Client: What surface does my minibinder cover on its target, the adenylate kinase isoenzyme 6 homolog from Chlorophyta?

Target: MTDKGNVLITGTPGTGKTSLASILAEQTGYSHIEIGRFVKDHNLHDGWDADLECYILNEDKVCDFLEERMSKGGNIVDHHGCDFFPERWFDHVVVLQTENGILYNRLEQRGYKGRKLQENIECEIMHVIVEEARESYKEEILKVLKSDTVEDQDANVDVVLSLLGSSKAGNVNRSSPEKRQRF

Starting binder: QSAREEMMEFFEYIMELVENGEESAEEKEERAIIRARHRIWRKYFGSGNGGDDDDDAFTAALLAALLAQ

The two are predicted to dock like this:
């Protein structure tokens, strides 16, 4: 029996997804699922493409592999995309956004350069991830949060902890705050 | 450098493209094309730990993603 839900934390690389997910996992006991690492560790891709010198993520394999874990609840999924996950997996979807200059500096410090740096900043400027989330998930489970500073991260932890403290996401009770029906 | 200046000019251009409300059909289409490019290429990843990838290999992967669209 489980009454724990699942949360997706998404956003452009450098917006603090993995850091937020890690802090939340430590405080809640939820499992932190970083999709990129999961794909590599479990070969959830179509193999090495020698011509392109890259791997191509296989979304169906990811979903098949994770289905049982997601049905049990208690997961925080961390990924820079969101359009291929079953909508039913998540009780809450969080999109982190970071001011363009701050994001640029963060990615540069992580060693991003050239075209890779440029494309990731373009992704944030163009609102690619938040628009993808709005197309993929119902507005009532979607939260867009600023992630520019340590203070923002601290506030975001509190916001997500509050969401996880709710008894459900898809059946929101609009009565008095903090009141939950225990029956 | 000139490449950095070109990059910053493009950032300014797309910031204006996103900030404009009801704009021409051409501007809406350009915004959609740029967004579609980014949604596709995020499915490709290299063997490195980010930031270390060869620009040529990254560009080839991005082009392949666009052509697969």
């Amino acid at each position: 029996m489980t009454d724990k839900g699942n949360v997706l934390i998404t956003g452009t690389p450098g917006t603090g997804k993995t850091s937020l997910a890690s802090i939340l996992a430590e405080q809640t006991g939820y499992s932190h699922i970083e999709i990129g690492r999961f794909v590599k560790d479990h070969n959830l891709h179509d193999g090495w493409d020698a011509d392109l010198e890259c791997y191509i993520l296989n979304e169906d394999k990811v979903c098949d592999f994770l289905e049982e874990r997601m049905s049990k609840g208690g997961n925080i999924v961390d990924h820079h995309g969101c359009d291929f996950f079953p909508e039913r997996w998540f009780d809450h979807v969080v999109v982190l956004q970071t001011e363009n200059g701050i994001l640029y500096n963060r990615l540069e410090q992580r060693g991003y350069k050239g075209r890779k740096l440029q494309e990731n900043i373009e992704c944030e400027i163009m609102h690619v991830i938040v628009e993808e989330a709005r197309e993929s998930y119902k507005e009532e489970i979607l939260k867009v949060l600023k992630s520019d500073t340590v203070e923002d991260q601290d506030a975001n932890v509190d916001v997500v902890l509050s969401l996880l403290g709710s008894s459900k996401a898809g059946n929101v009770n609009r009565s008095s705050p903090e009141k939950r029906q225990r029956f | 450098q000139s490449a950095r200046e070109e990059m910053m000019e493009f950032f300014e251009y797309i910031m204006e493209l996103v900030e404009n409300g009801e704009e021409s059909a051409e501007e809406k289409e350009e915004r959609a094309i740029i967004r579609a490019r980014h949604r596709i290429w995020r499915k490709y990843f290299g063997s490195g730990n980010g930031g270390d990838d060869d620009d040529d290999a990254f560009t080839a992967a991005l082009l392949a993603a666009l052509l697969a669209q």

Consultant: The binder's first two helices lie across the target's helical stretch from Gln118 to Glu135, where glutamates flank the hydrophobic Ile125, Met126 and Val128. The end of its second helix and the following loop reach the target's His80 and the strand from Cys54 to Leu57. All structures and outcomes here are computed, not measured.

Client: Tell me what Phe11 to Ile, Arg42 to Leu and Lys43 to Glu do to affinity.

Consultant: They lower it, by prediction, and no reliable bound structure emerges. In the parent, the best design so far, Phe11 rests against the target's Tyr104, Ile121 and Ile125, while Arg42 and Lys43 form salt bridges with its Glu132 and Glu59. Losing both positive charges beside acidic partners could be costly, but the three effects can't be separated.

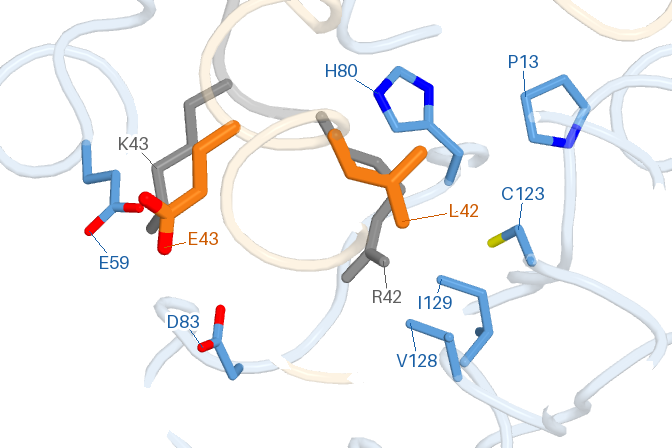
Arg42 to Leu and Lys43 to Glu near the target's Glu59, His80 and Asp83, with old side chains gray, new ones orange and target residues blue. Only one of the repeated predictions is pictured each time, with dashes for its possible hydrogen bonds; a bond that most other predictions lack is treated as absent in the text.

Client: What is the predicted binding consequence of Ile14 to Lys with Gly48 to Asp?

Consultant: Improvement. On the first helix, Ile14 touches the target's Glu122, Ile125 and Met126; lysine trades the last two for a salt bridge with Glu122. Asp48, in the loop, only grazes the target. The charge pair may help, though it isn't tested alone. This variant becomes the parent.

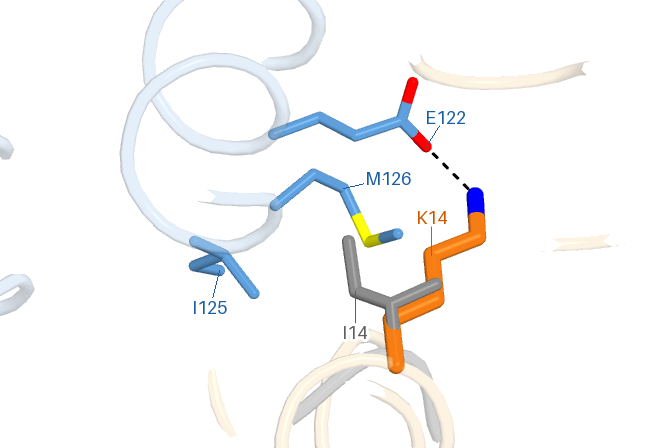
Ile14 to Lys beside the target's Glu122, Ile125 and Met126.

Client: Would a variant with Phe10 to Arg, Glu27 to Phe and Asp55 to Leu beat the parent?

Consultant: Most likely, yes, by a large predicted margin. On the second helix, Phe27 settles against the target's Met126, a suitably greasy partner that Glu27 doesn't engage. Arg10 makes firmer contact with the target's Gln118, and Leu55 brushes its Lys116. The binder also shifts, adding a hydrogen bond from its Glu22 to the target's His127, so the credit is shared. All three carry forward.

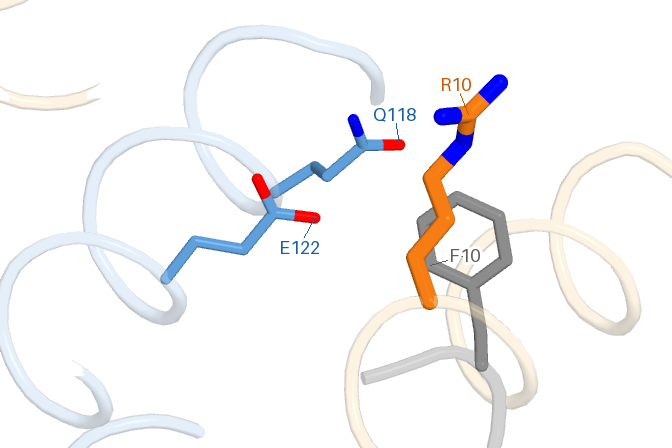
Phe10 to Arg with the target's Gln118 and Glu122.

Client: Say whether Lys14 to Ile, Phe27 to Glu and Asp48 to Gly hurt or help.

Consultant: They hurt predicted binding badly. These reversions remove Lys14's salt bridge to the target's Glu122, Phe27's contact with its Met126, and a bridge Asp48 now makes to its Lys40. The binder moves, and its Met7 and Phe11 leave the target's Tyr104. Arg10 and Leu55 alone apparently can't sustain the gains, so the parent stays.

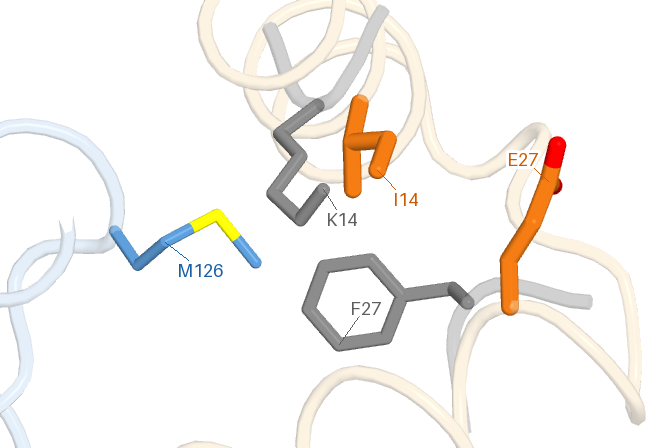
Lys14 to Ile and Phe27 to Glu near the target's Met126, with the old binder overlaid on the new pose.

Client: Would Phe11 to Leu, Met15 to Arg and Phe45 to Met make binding weaker or stronger?

Consultant: Probably neither; the predictions are roughly equal. Leu11 loses the target's Tyr104 but keeps phenylalanine's other partners, and Arg15 still leans on its Ile125. In the loop, Met45 retains the backbone hydrogen bond to the target's Tyr55 and contact with Val39 and Leu57. Similar packing may explain the tie, and none is kept.

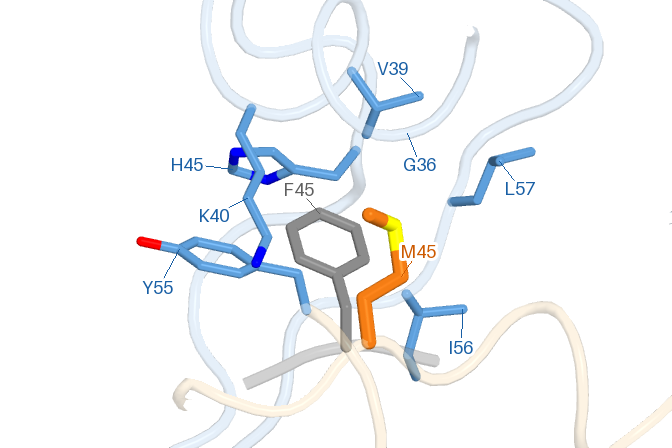
Phe45 to Met among the target's Val39, Lys40, Tyr55 and Leu57.

Client: Should Ile34 to Lys and Arg37 to Asn go into affinity maturation?

Consultant: No; they are predicted to undermine binding. On the second helix, Ile34 fits against the target's Glu122, Cys123, Met126 and Val128. Lysine gains salt bridges to Glu119 and Glu122 but abandons the three hydrophobic partners, while the short Asn37 loses arginine's bridge to Glu119. The new charge pairs seem not to repay those losses.

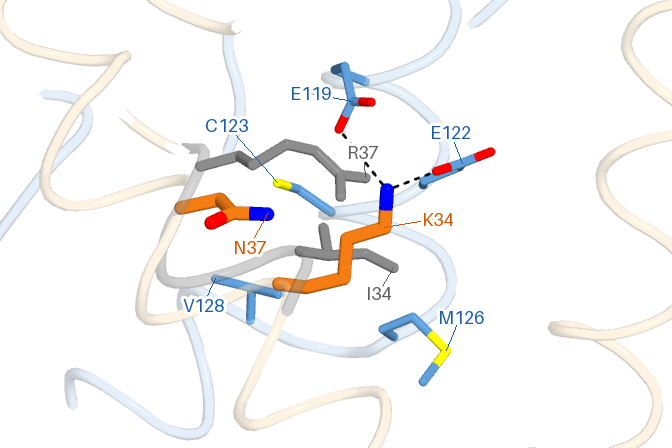
Ile34 to Lys and Arg37 to Asn by the target's Glu119, Glu122 and Met126.

Client: What do Arg10 to Gly, Glu30 to Ala and Leu63 to Tyr do to affinity?

Consultant: They leave it about unchanged in the prediction. Gly10 gives up the target's Gln118, Ala30 keeps only a trace of glutamate's contact with its Met126, and position 63 has no lasting contact either way. These positions look peripheral, and the parent stands.

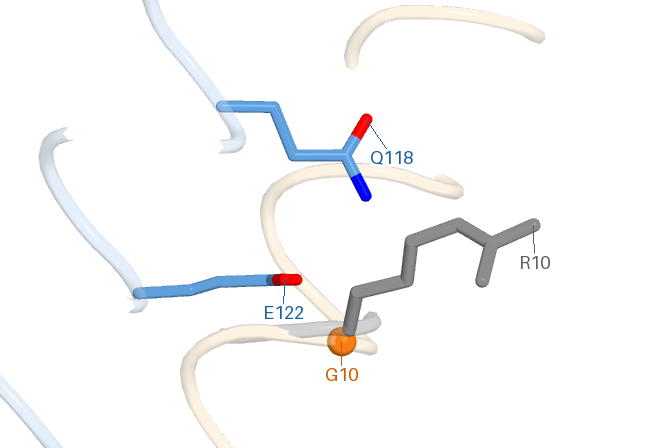
Arg10 to Gly near the target's Gln118 and Glu122.

Client: A verdict on the expected effect of Phe11 to Leu with Asp48 to Gly?

Consultant: None. Leu11 again loses the target's Tyr104 while holding Gln118, Ile121, Glu122 and Ile125. Gly48 drops the salt bridge to the target's Lys40, which suggests that bridge is dispensable. Neither mutation is adopted.

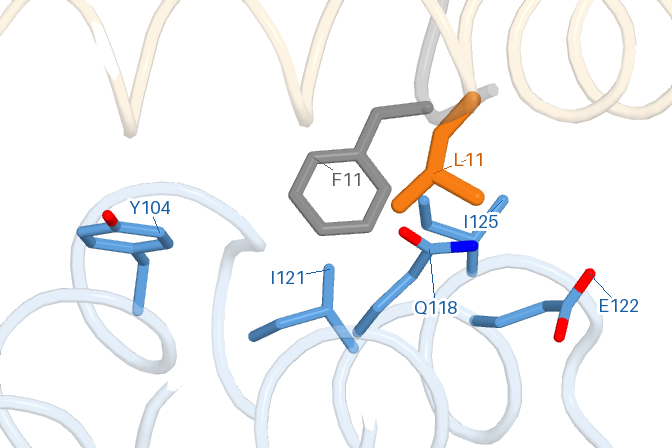
Phe11 to Leu among the target's Tyr104, Ile121 and Ile125.

Client: If built, would Glu30 to Gln, Ile34 to Tyr and Leu62 to Phe outdo the parent?

Consultant: Probably not; the variant is predicted to fall far short. Tyr34 keeps only the target's Glu122, losing Cys123, Met126 and Val128, and Gln30 loosens from Met126. On the third helix, Phe62 gains contact with the target's Arg115. Both trials replacing Ile34 lose the same hydrophobic partners, so I suspect that site prefers a compact, nonpolar side chain, though neither trial isolates it.

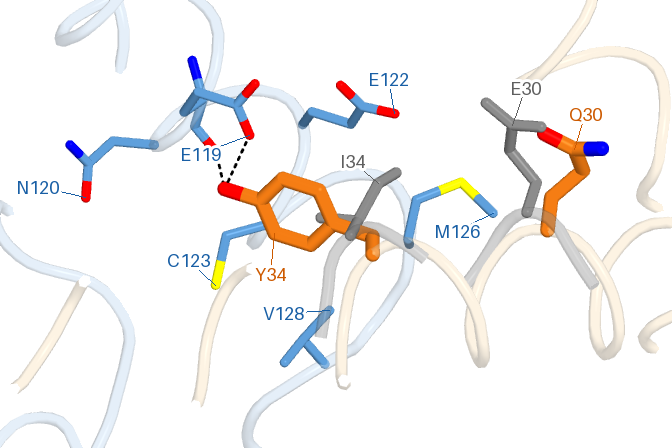
Ile34 to Tyr and Glu30 to Gln near the target's Glu122, Cys123, Met126 and Val128.

Client: Do Arg35 to Glu and Trp41 to Ser hurt or help?

Consultant: Neither, in the model. Glu35 forfeits salt bridges to the target's Glu131 and Glu135 and puts like charges together, while Ser41 loses tryptophan's contact with its Glu119. However, the binder's Arg39 switches to the target's Glu132 and Glu135, which may compensate. The parent is unchanged.

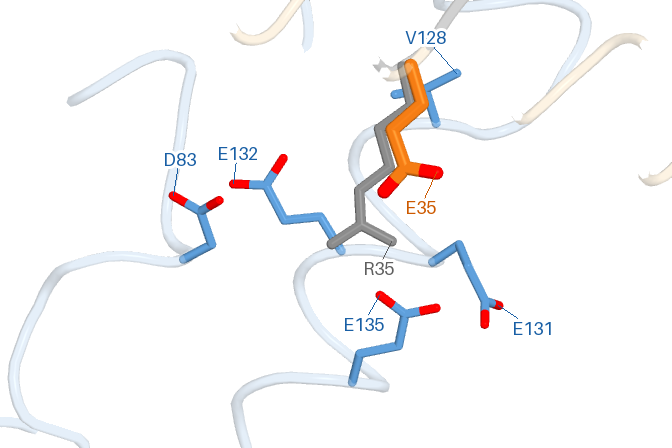
Arg35 to Glu facing the target's Glu131, Glu132 and Glu135.

Client: Is binding weaker or stronger with Phe11 to Tyr, Arg35 to Gln and Lys43 to Tyr?

Consultant: Much weaker, the prediction says. Tyr11 loses the target's Tyr104, Gln118 and Ile121, perhaps because its hydroxyl suits that largely nonpolar site poorly. Gln35 trades its salt bridges for a hydrogen bond to the target's Glu132, and Tyr43 hydrogen-bonds to its Glu59. Since position 35 tolerates even glutamate in the previous trial, suspicion falls on the tyrosines. All three are dropped.

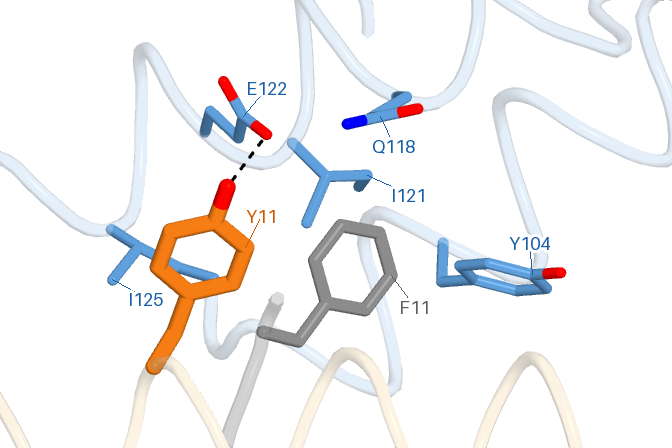
Phe11 to Tyr with the target's Tyr104, Gln118, Ile121 and Ile125.

Client: Do Arg4 to Thr and His38 to Ile belong in the maturation round?

Consultant: They're optional; predicted binding seems unaffected. Thr4 loses only a glancing contact with the target's Tyr104. On the second helix, Ile38 keeps histidine's contact with the target's Cys123 and adds Glu119 and Asn120, but the binder's Arg39 and Arg42 let go of the target's Asp83. Gains and losses may cancel, and the parent stays.

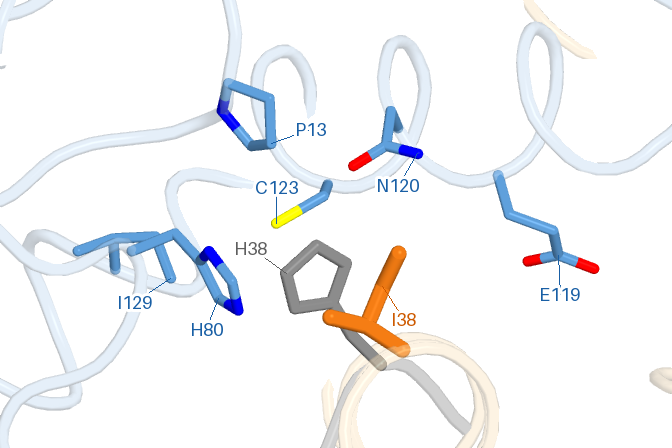
His38 to Ile beside the target's Glu119, Asn120 and Cys123.

Client: Tell me how Arg10 to Phe, Arg42 to Lys and Ala60 to Val affect affinity.

Consultant: They lower the predicted affinity. Phe10 adds contact with the target's Glu122, and Val60, like alanine, just skims its Leu52. Lys42 keeps the target's His80 and Glu132 but loses Gly81 and the salt bridge to Asp83. Arginine's broader charged group may span this site better, though other mutations accompany the swap. None carries forward.

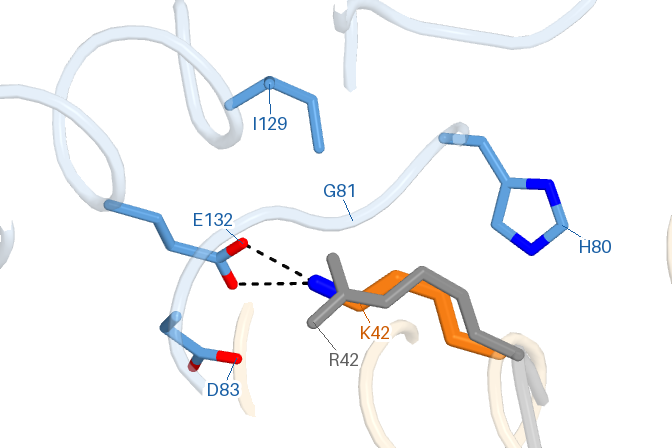
Arg42 to Lys among the target's His80, Gly81, Asp83 and Glu132.

Client: What is the modelled consequence of Arg31 to Tyr, Phe45 to Gly and Phe58 to Gln?

Consultant: None. Tyr31 exchanges a salt bridge to the target's Glu131 for contact with its Val128. Gly45 loses all of phenylalanine's steady contacts, Gln58 leaves the target's Arg115 and Lys116, and the binder shifts. The contacts don't explain why so much loss costs so little. The parent remains.

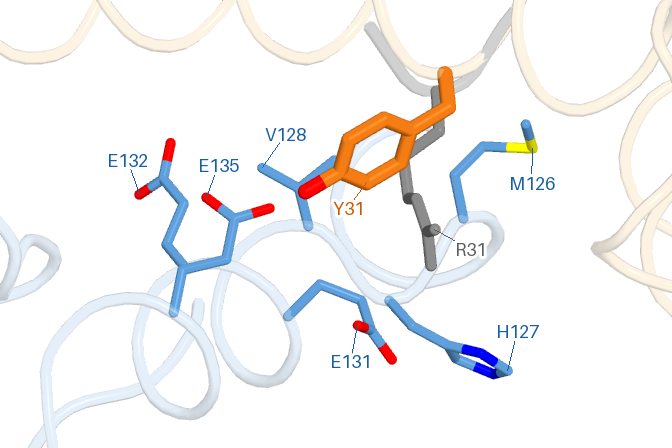
Arg31 to Tyr near the target's Met126, Val128 and Glu131.

Client: Would Lys14 to Leu, Asn49 to Asp and Leu62 to Arg beat the parent?

Consultant: Most likely, yes, according to the prediction. Leu14 surrenders the salt bridge but still lies against the target's Glu122 and Met126, so a charge here appears unnecessary. Asp49 grazes the target's Lys40, and Arg62 makes no lasting contact. Elsewhere, the binder's Arg4 and Arg35 gain bridges to the target's Glu108 and Glu132. No single cause stands out, and all three enter the parent.

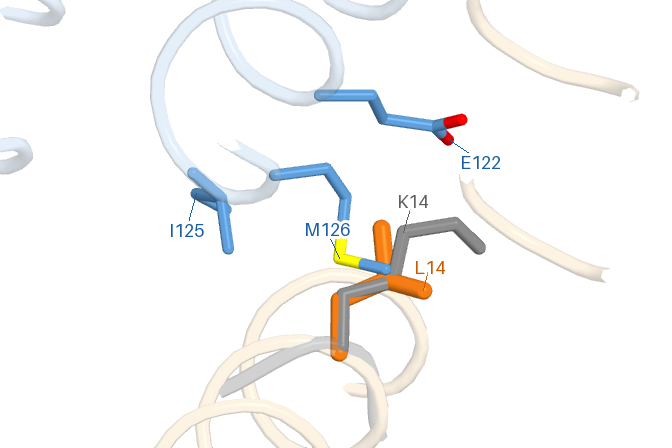
Lys14 to Leu beside the target's Glu122, Ile125 and Met126.

Client: Say whether Phe45 to Met with Leu67 to Ala hurts or helps.

Consultant: Neither, as computed. Met45 swaps the target's His45 for Lys40 and preserves the backbone hydrogen bond to Tyr55, which needs no aromatic ring. Position 67 has no steady contact before or after. The parent is retained.

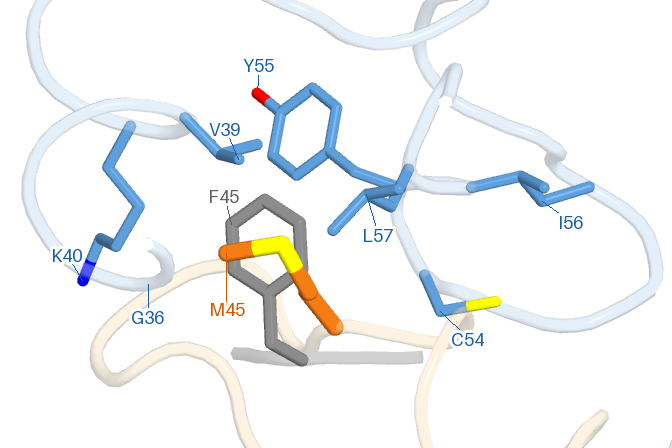
Phe45 to Met with the target's Val39, Lys40, Tyr55 and Leu57.

Client: Would Leu14 to Met, Arg39 to Tyr and Gly51 to Phe bind weaker or stronger?

Consultant: Weaker, most likely, on the prediction. Met14 adds contact with the target's Ile125, and Phe51 reaches its Lys40. But Tyr39 loses arginine's salt bridge to the target's Asp83, Arg37 loses its bridge to the target's Glu122, and Arg42 its backbone hydrogen bond to His80. Those polar losses may outweigh the added packing, so the parent stays.

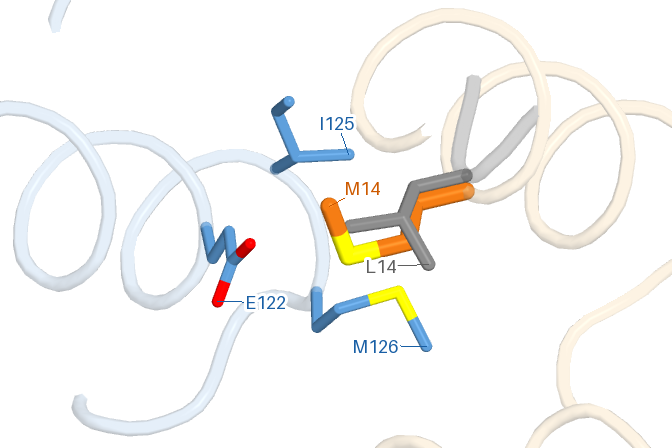
Leu14 to Met against the target's Glu122, Ile125 and Met126.

Client: Which design comes out best overall?

Consultant: The current parent, predicted with a confident interface to bind far better than the start. It carries Arg10, Leu14, Phe27, Asp48, Asp49, Leu55 and Arg62.

Final binder: QSAREEMMERFEYLMELVENGEESAEFKEERAIIRARHRIWRKYFGSDDGGDDDLDAFTAARLAALLAQ

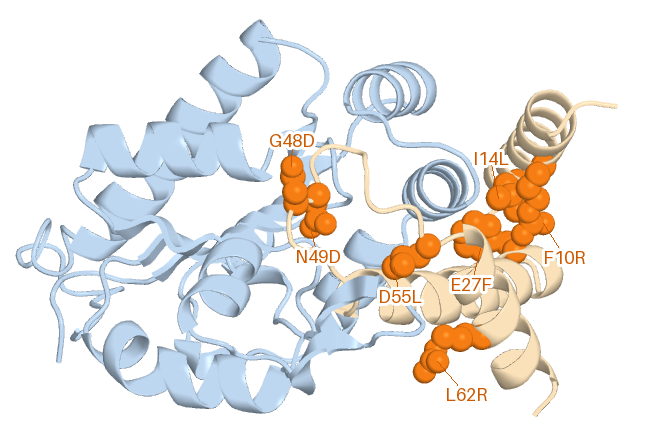
The final complex, with the target pale blue, the binder pale orange and side chains that differ from the start as orange spheres.

Client: So what does this target want from a binder?

Consultant: The predictions favor a hydrophobic center bordered by positive charge, although the evidence comes from combined mutations. In the binder, that means phenylalanine or leucine at 11 against the target's Ile121 and Ile125, with Leu14, Phe27 and the compact Ile34 around its Met126. Lysine also serves at 14. On the second helix, they favor Arg37 toward the target's Glu119 and Glu122, Arg39 toward its Asp83, and Arg42 between its His80 and Glu132. Positions 10, 35, 38 and 45 look more forgiving. They argue against tyrosine or lysine at 34, tyrosine at 11, replacing Arg42 or Lys43, and undoing positions 14 and 27 together.